The target is the bacterial UPF0235 protein A2912_02605. The site is mostly strand surface and an adjoining loop, mixing hydrophobic and charged side chains.

Target sequence: MDILVKVIPRSSKTEIIEQKENFLKIHLKAAPEKGKANRELINFLANHFKVAKSQIEILKGLTSKNKMIRLIKNQ

Starting antibody Fv: VH: EVKLEESGGGLVQPGRSMKLSCVASGFTFSPAWMNWVRQSPEKGLEWIAQILPPNFDKETYYSDSVKGRFTISRDDSKSSVYLQMKNLRSEDMGIYYCTWEKFLPINWGQGTSVTVSS VL: DVVMTQTPLSLPVSLGDQASISCRSSQSLKNNNGSYLLHWYLQKPGQSPKLLIHRGSNRFSGVPDRFSGSGSGTDFTLKISRVEAEDLGVYFCSQVLNPFMTFGGGTKLELK

Predicted starting complex, target first:
Amino acid sequence: MDILVKVIPRSSKTEIIEQKENFLKIHLKAAPEKGKANRELINFLANHFKVAKSQIEILKGLTSKNKMIRLIKNQ
Amino acid sequence: EVKLEESGGGLVQPGRSMKLSCVASGFTFSPAWMNWVRQSPEKGLEWIAQILPPNFDKETYYSDSVKGRFTISRDDSKSSVYLQMKNLRSEDMGIYYCTWEKFLPINWGQGTSVTVSS
Amino acid sequence: DVVMTQTPLSLPVSLGDQASISCRSSQSLKNNNGSYLLHWYLQKPGQSPKLLIHRGSNRFSGVPDRFSGSGSGTDFTLKISRVEAEDLGVYFCSQVLNPFMTFGGGTKLELK
Repeated sequence: MDILVKVIPRSSKTEIIEQKENFLKIHLKAAPEKGKANRELINFLANHFKVAKSQIEILKGLTSKNKMIRLIKNQ
Repeated sequence: EVKLEESGGGLVQPGRSMKLSCVASGFTFSPAWMNWVRQSPEKGLEWIAQILPPNFDKETYYSDSVKGRFTISRDDSKSSVYLQMKNLRSEDMGIYYCTWEKFLPINWGQGTSVTVSS
Repeated sequence: DVVMTQTPLSLPVSLGDQASISCRSSQSLKNNNGSYLLHWYLQKPGQSPKLLIHRGSNRFSGVPDRFSGSGSGTDFTLKISRVEAEDLGVYFCSQVLNPFMTFGGGTKLELK
């Protein structure tokens, strides 16, 4: 399943602030520095969708606030 | 079947303007990242501009070589992408491709030729 | 900006030869899961580029298994185990670090 995700870094809380079909807008506490925000995003999405972190791939937007995320289903 | 059809190219004098169009079919257009990429003998393949889906407010990005002169836009009701080119220069000459980018440019149109000549 | 450097510029071959094309990026293309944001295209004369390999080593649908991609970090290789006539043309590597993408200068695979 592929979803569009817009991230807003340096927020006071990590949370979903907008949700539509196949689209999430997410606040992240992490600074926008490469790697930290992405790790926080992956951890948050893994918990939200109840999947392992290895099931989440950033298909597009590795260094961008505008991302395409793939959720890899095992079953 | 995915189809991308560019049009609007041709001969243009330096300093003038030209607008390219791309009509897409065979996929769901609104969630697509759309790009223009040009090809010339001197520079090879060169990314020019990108426009994001409406979910990302149709944000636009430009290569430094065209920033301030070119404008990418989209009309989702017509499944179309446009490239408005102003103040054209000889270095803008080439074949312009419209690309559908799912997670990378998978589908490319046939290209439309832009010749900049006095 | 990410600079992509391809070698060689021209690769003369005989049909049935193994061919190897190199691509180097000015910065790491490693993704969050260890895959790479490095892609390979083939452009035949009079055609637009067509995708061969994505994310370093994944063959696109319909691409024969004689094509393989490998590499890590900044150094990538496309190999063709047995060159066929339909494989002739110009090969491009590219990176797609959103929003910026860049392409290598191309490698012309041509008959000796």

Nothing here has been assayed: all structures and binding effects are model predictions. HC and LC mark the binder's heavy and light chains, each numbered sequentially, and unmarked residues are the target's. Each trial alters the parent sequence, the best design so far.

Problem 1. HC Trp33 lies against Leu4, Lys60 and Met68, and HC Glu101 forms a salt bridge with Lys60. What do HC p.Trp33Phe and HC p.Glu101Trp do?

Solution. Computed binding goes down. HC Phe33 keeps Leu4 and Met68 but loses Lys60. HC Trp101 touches that lysine but cannot pair with its charge, so either substitution may contribute.

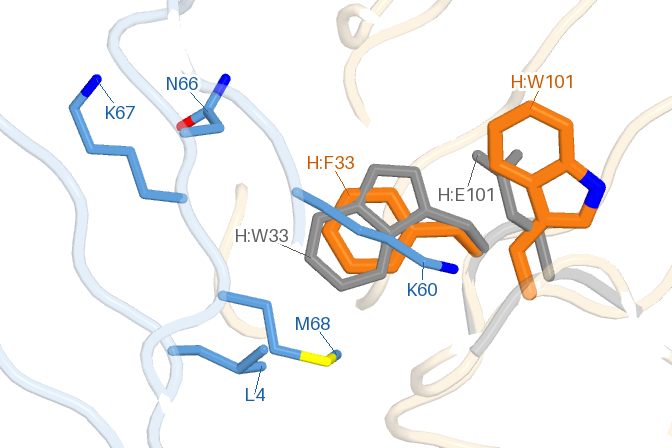
HC p.Trp33Phe and HC p.Glu101Trp near Leu4, Lys60 and Met68, with old side chains gray, new ones orange and target residues blue. Only one of the repeated predictions is pictured each time, with dashes for its possible hydrogen bonds; the description keeps to bonds found in a majority of the models.

Problem 2. HC Glu101 pairs with Lys60, LC Ser35 grazes Glu57, and LC Leu97 brushes Thr63. What follows from HC p.Glu101Arg, LC p.Ser35Asn and LC p.Leu97Arg?

Solution. Computed binding goes down sharply. The variant cannot be placed reliably, so its contacts are unknown. Repulsion between HC Arg101 and Lys60 is one plausible cause.

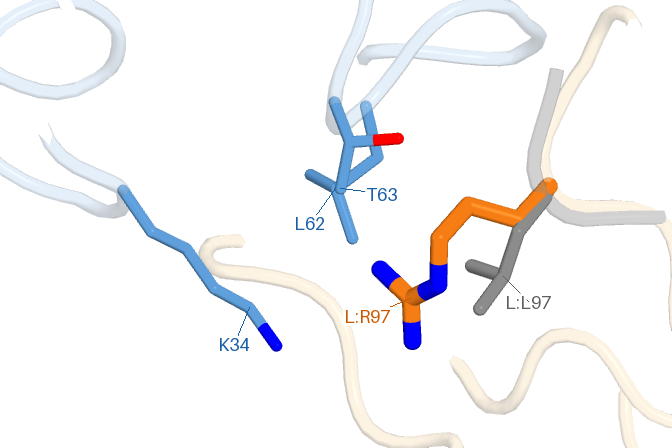
LC p.Leu97Arg near Lys34, Leu62 and Thr63, with the variant overlaid on the parent's pose.

Problem 3. HC Glu59 pairs with Lys6 and hydrogen-bonds to Asn66, while HC Phe103 rests on Leu59. How do HC p.Glu59Asp and HC p.Phe103Leu fare?

Solution. Together they send computed binding down. HC Asp59 loses both bonds, probably because it is shorter, and HC Leu103 trades Leu59 for Asp2 and Met68.

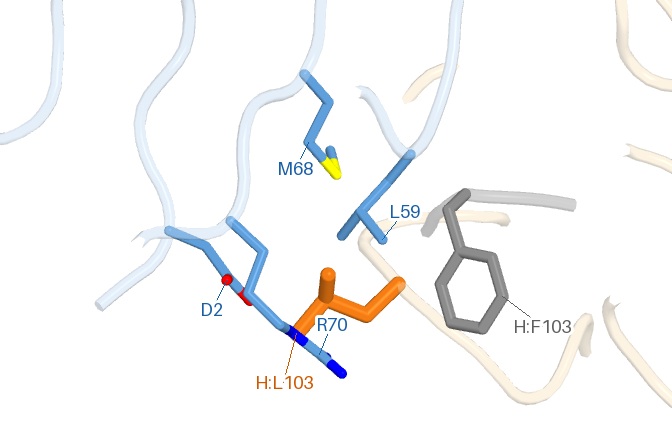
HC p.Phe103Leu near Asp2, Leu59, Met68 and Arg70, with the parent overlaid on the new pose.

Problem 4. LC Ser35 only grazes Glu57, and LC Met101 has no lasting contact. What comes of LC p.Ser35Arg with LC p.Met101Asp?

Solution. Computed binding goes up, and this becomes the parent sequence. LC Arg35 forms a salt bridge with Glu57, and LC Asp101 forms one with Lys60. HC Phe103 also gains Asp2 and Ile3. Complementary charge is the likely reason, though neither substitution is tested alone.

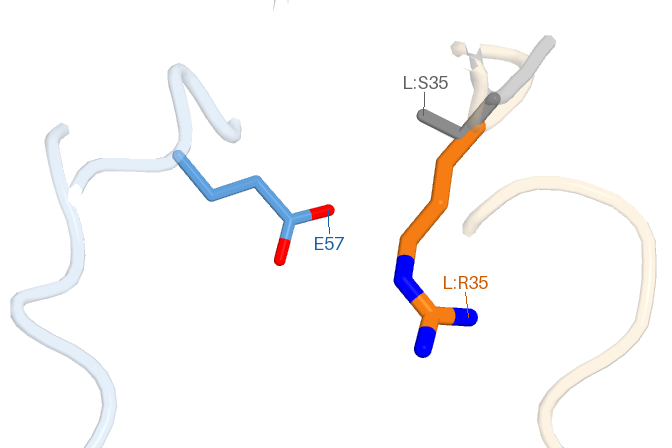
LC p.Ser35Arg beside Glu57.

Problem 5. HC Glu59 pairs with Lys6, and LC Arg35 with Glu57. What is the effect of HC p.Glu59His and LC p.Arg35Asn?

Solution. Down goes computed binding. HC His59 makes no consistent contact, and LC Asn35 offers Glu57 a neutral hydrogen bond. Losing either salt bridge could explain the drop.

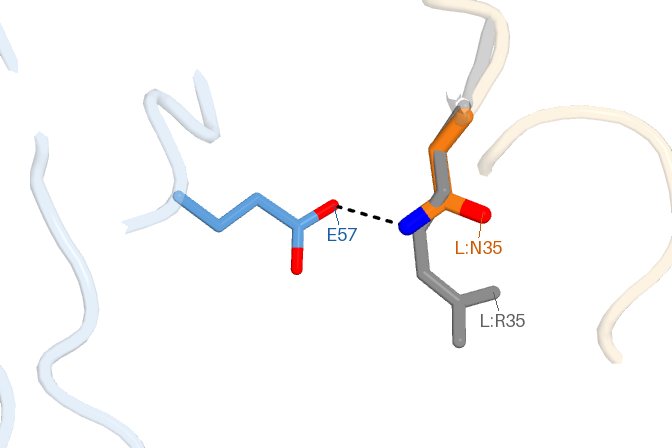
LC p.Arg35Asn beside Glu57.

Problem 6. In the parent sequence, HC Phe103 covers Asp2, Ile3, Leu4, Leu59 and Met68. What does HC p.Phe103Asn do?

Solution. On its own, it takes computed binding down. The asparagine merely skims Asp2, Leu59 and Arg70. A small polar side chain seems a poor cover for this largely hydrophobic patch.

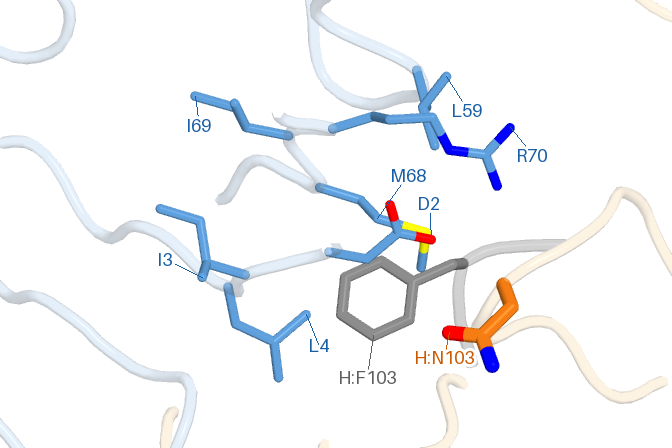
HC p.Phe103Asn among Asp2, Ile3, Leu4, Leu59, Met68 and Arg70.

Problem 7. HC Leu104 and LC Ser57 lack stable contacts, and LC Asn98 lightly touches Lys60, Gly61, Thr63 and Ser64. What about HC p.Leu104Thr, LC p.Ser57Thr and LC p.Asn98Gln?

Solution. Computed binding holds about level, and the parent sequence stays. HC Thr104 grazes Arg70, LC Thr57 remains unengaged, and LC Gln98 skims the same loop. These positions appear peripheral.

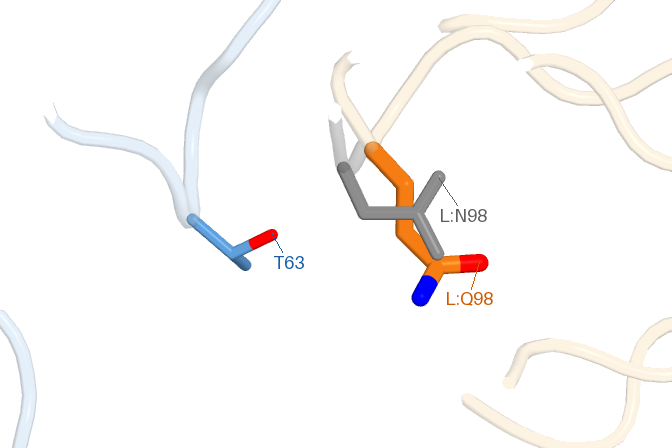
LC p.Asn98Gln beside Thr63.

Problem 8. HC Leu52 sits against Asn66, and LC Asp101 pairs with Lys60. Where do HC p.Leu52Thr and LC p.Asp101Lys lead?

Solution. Computed binding is essentially unchanged, so neither is kept. HC Thr52 hardly reaches Asn66, and LC Lys101 puts positive charge near Lys60. The LC Asp101 salt bridge may be dispensable, or gains elsewhere, such as HC Trp33 meeting Lys60, may compensate.

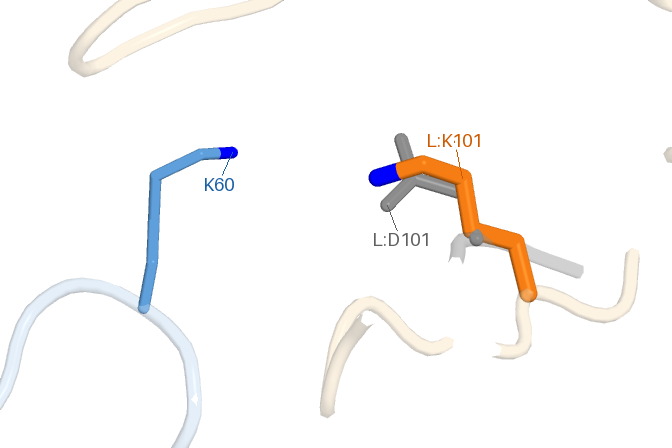
LC p.Asp101Lys beside Lys60.

Problem 9. HC Asn55 hydrogen-bonds to Lys20 and touches Phe23, HC Glu101 pairs with Lys60, and HC Phe103 covers its hydrophobic patch. How do HC p.Asn55Phe, HC p.Glu101Arg and HC p.Phe103Leu combine?

Solution. Computed binding goes a long way down. HC Phe55 spreads over Glu18, Lys20, Phe23, Leu24 and Lys25, but HC Arg101 faces the like charge of Lys60, and HC Leu103 only brushes Leu59 and Arg70. Repulsion and lost packing probably outweigh the added surface.

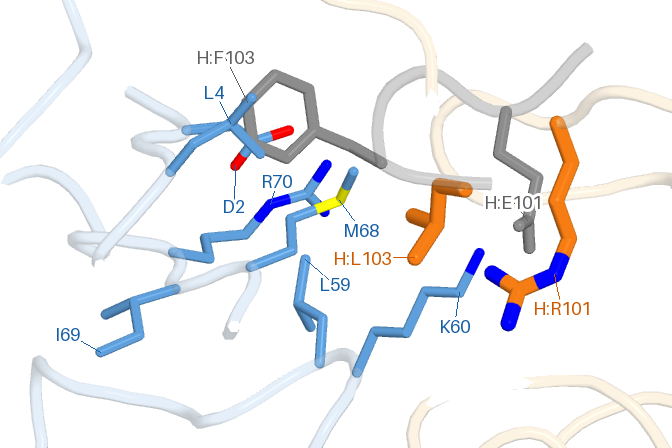
HC p.Phe103Leu and HC p.Glu101Arg near Leu4, Leu59, Lys60, Met68 and Arg70.

Problem 10. HC Phe103 spans Asp2, Ile3, Leu4, Leu59 and Met68. What does HC p.Phe103Leu do alone?

Solution. Computed binding goes down. Leucine retains Asp2 and Leu59 but gives up the rest, suggesting that hydrophobicity without the ring's breadth is not enough.

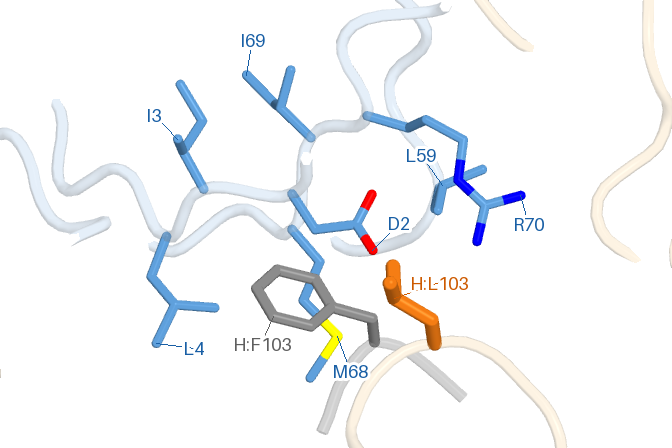
HC p.Phe103Leu among Asp2, Ile3, Leu4, Leu59, Met68 and Arg70.

Problem 11. With HC Phe103 on that same patch, how does HC p.Phe103Trp compare?

Solution. The substitution brings computed binding down. Tryptophan lies against Leu59 and Arg70, leaving Asp2, Ile3, Leu4 and Met68. With smaller and larger replacements both costly, shape seems to matter here.

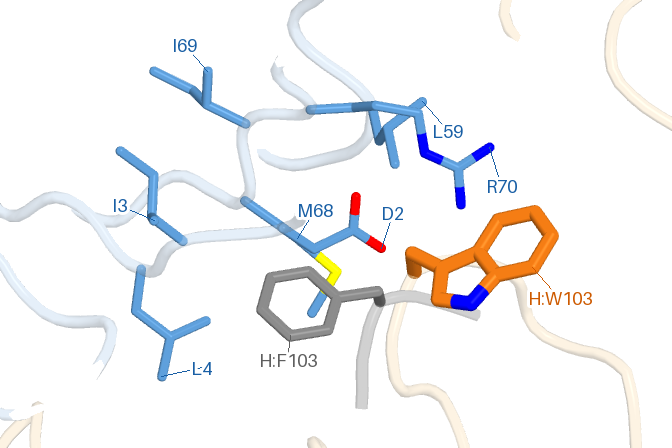
HC p.Phe103Trp among Asp2, Ile3, Leu4, Leu59, Met68 and Arg70.

Problem 12. HC Pro53, in the second heavy-chain binding loop, has no persistent contact. What happens with HC p.Pro53Asn?

Solution. Computed binding goes up, giving a new parent sequence. HC Asn53 just grazes Leu4, and HC Glu101 gains Met68. These contacts explain little; removing proline's backbone constraint may let the loop settle differently.

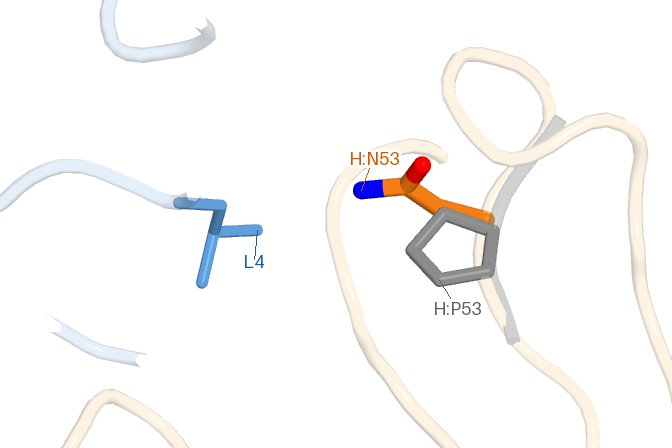
HC p.Pro53Asn beside Leu4.

Problem 13. HC Phe56 nestles against Leu4, Val5, Lys6, Phe23 and Asn66. LC Arg55 touches Leu59 and pairs with Glu57, close to the positive Arg70. What do HC p.Phe56Leu and LC p.Arg55Asp bring?

Solution. Computed binding goes steeply down. HC Leu56 keeps only Lys6 and Phe23, and LC Asp55 disengages instead of pairing with Arg70. Reduced packing and the lost salt bridge may both contribute.

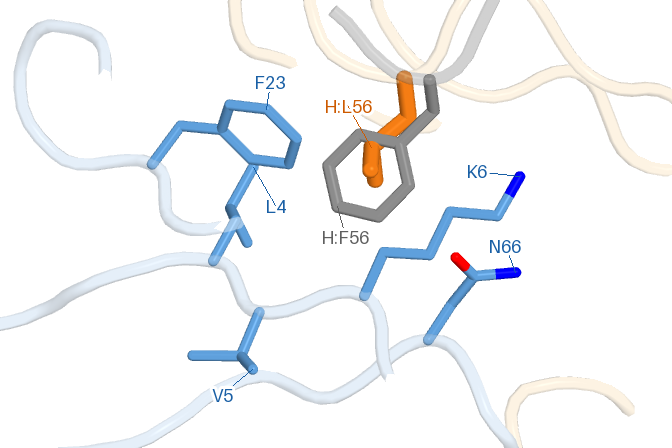
HC p.Phe56Leu among Leu4, Val5, Lys6, Phe23 and Asn66.

Problem 14. HC Phe56 and LC Arg55 have those same contacts, while LC Asn33 touches Glu57 and hydrogen-bonds to the Ser54 backbone. What results from HC p.Phe56Tyr, LC p.Asn33Ser and LC p.Arg55Lys?

Solution. Computed binding goes down with this combination. HC Tyr56 preserves the ring's contacts and adds a hydrogen bond to the Val5 backbone. However, LC Ser33 loses Ser54, and LC Lys55 loses Glu57 and Leu59 while staying near Arg70. The light-chain losses are the likelier cause.

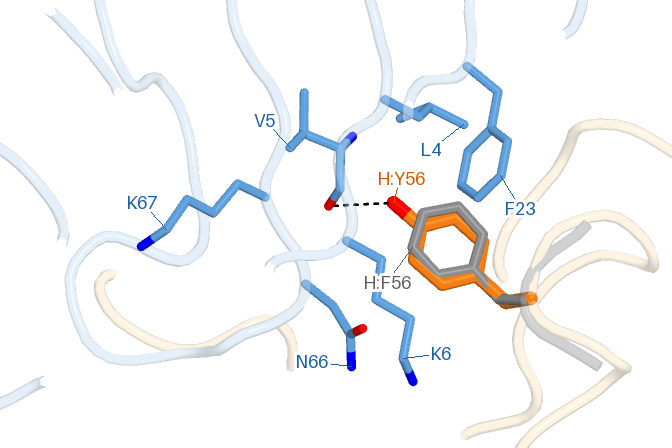
HC p.Phe56Tyr among Leu4, Val5, Lys6, Phe23 and Asn66.

Problem 15. HC Lys102 makes no regular contact, LC Val96 touches Lys60 and bonds backbone to backbone with Gly61, and LC Asn98 skims Lys60, Gly61 and Thr63. How do HC p.Lys102Tyr, LC p.Val96Ile and LC p.Asn98Gln perform?

Solution. Computed binding goes up, and all three are kept. HC Tyr102 reaches Leu4, LC Ile96 and LC Gln98 maintain their predecessors' contacts, and LC Leu37 gains Leu62. Extra hydrophobic packing is a plausible reason, though no substitution is isolated.

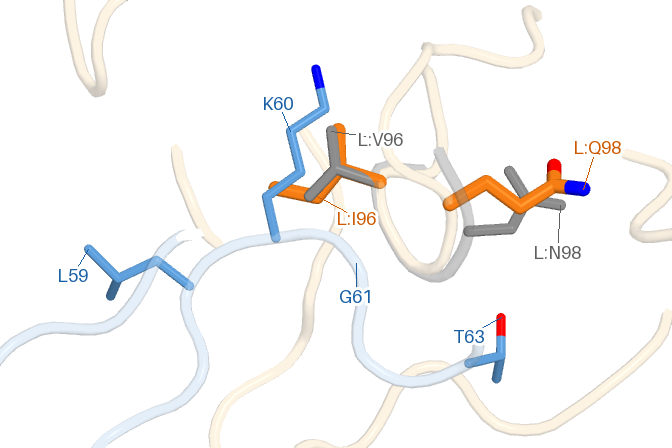
LC p.Val96Ile and LC p.Asn98Gln near Leu59, Lys60, Gly61 and Thr63.

The best design combines the substitutions of trials 4, 12 and 15. Its computed binding is far above the start's, and its interface is confidently modelled.

Final sequence: VH: EVKLEESGGGLVQPGRSMKLSCVASGFTFSPAWMNWVRQSPEKGLEWIAQILNPNFDKETYYSDSVKGRFTISRDDSKSSVYLQMKNLRSEDMGIYYCTWEYFLPINWGQGTSVTVSS VL: DVVMTQTPLSLPVSLGDQASISCRSSQSLKNNNGRYLLHWYLQKPGQSPKLLIHRGSNRFSGVPDRFSGSGSGTDFTLKISRVEAEDLGVYFCSQILQPFDTFGGGTKLELK

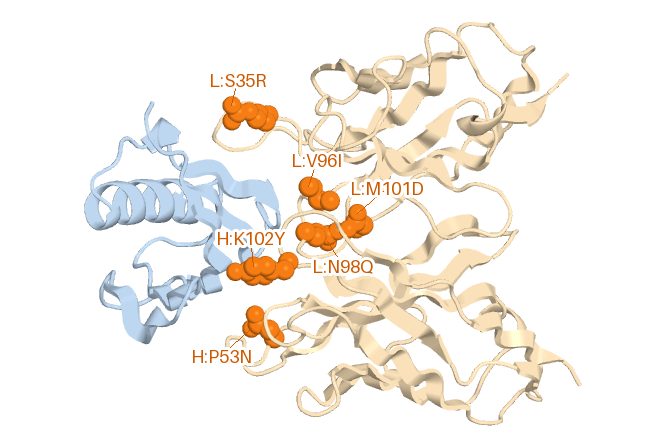
The final complex, with the target pale blue, the binder pale orange and side chains that differ from the start as orange spheres.

The predictions favor aromatic cover for the strands around Leu4, from HC Trp33, HC Phe56, HC Tyr102 and HC Phe103. The evidence is clearest for HC Phe103, which outperforms asparagine, leucine and tryptophan. They also favor opposite charges with enough reach: HC Glu101 at Lys60, HC Glu59 at Lys6 and LC Arg35 at Glu57. LC Arg55 appears worth keeping against Leu59, while the charge of LC Asp101 seems less important. LC Asn31, LC Asn32 and LC Asn33 supply hydrogen bonds to the target backbone between Ser54 and Ile58, and LC Ile96 and LC Leu97 hold the Gly61 to Thr63 loop through their own backbones.

The predictions argue against shrinking the aromatic side chains, shortening or neutralizing the charged ones that reach Lys6 and Glu57, and placing arginine at HC position 101, although much of that evidence comes from combined substitutions.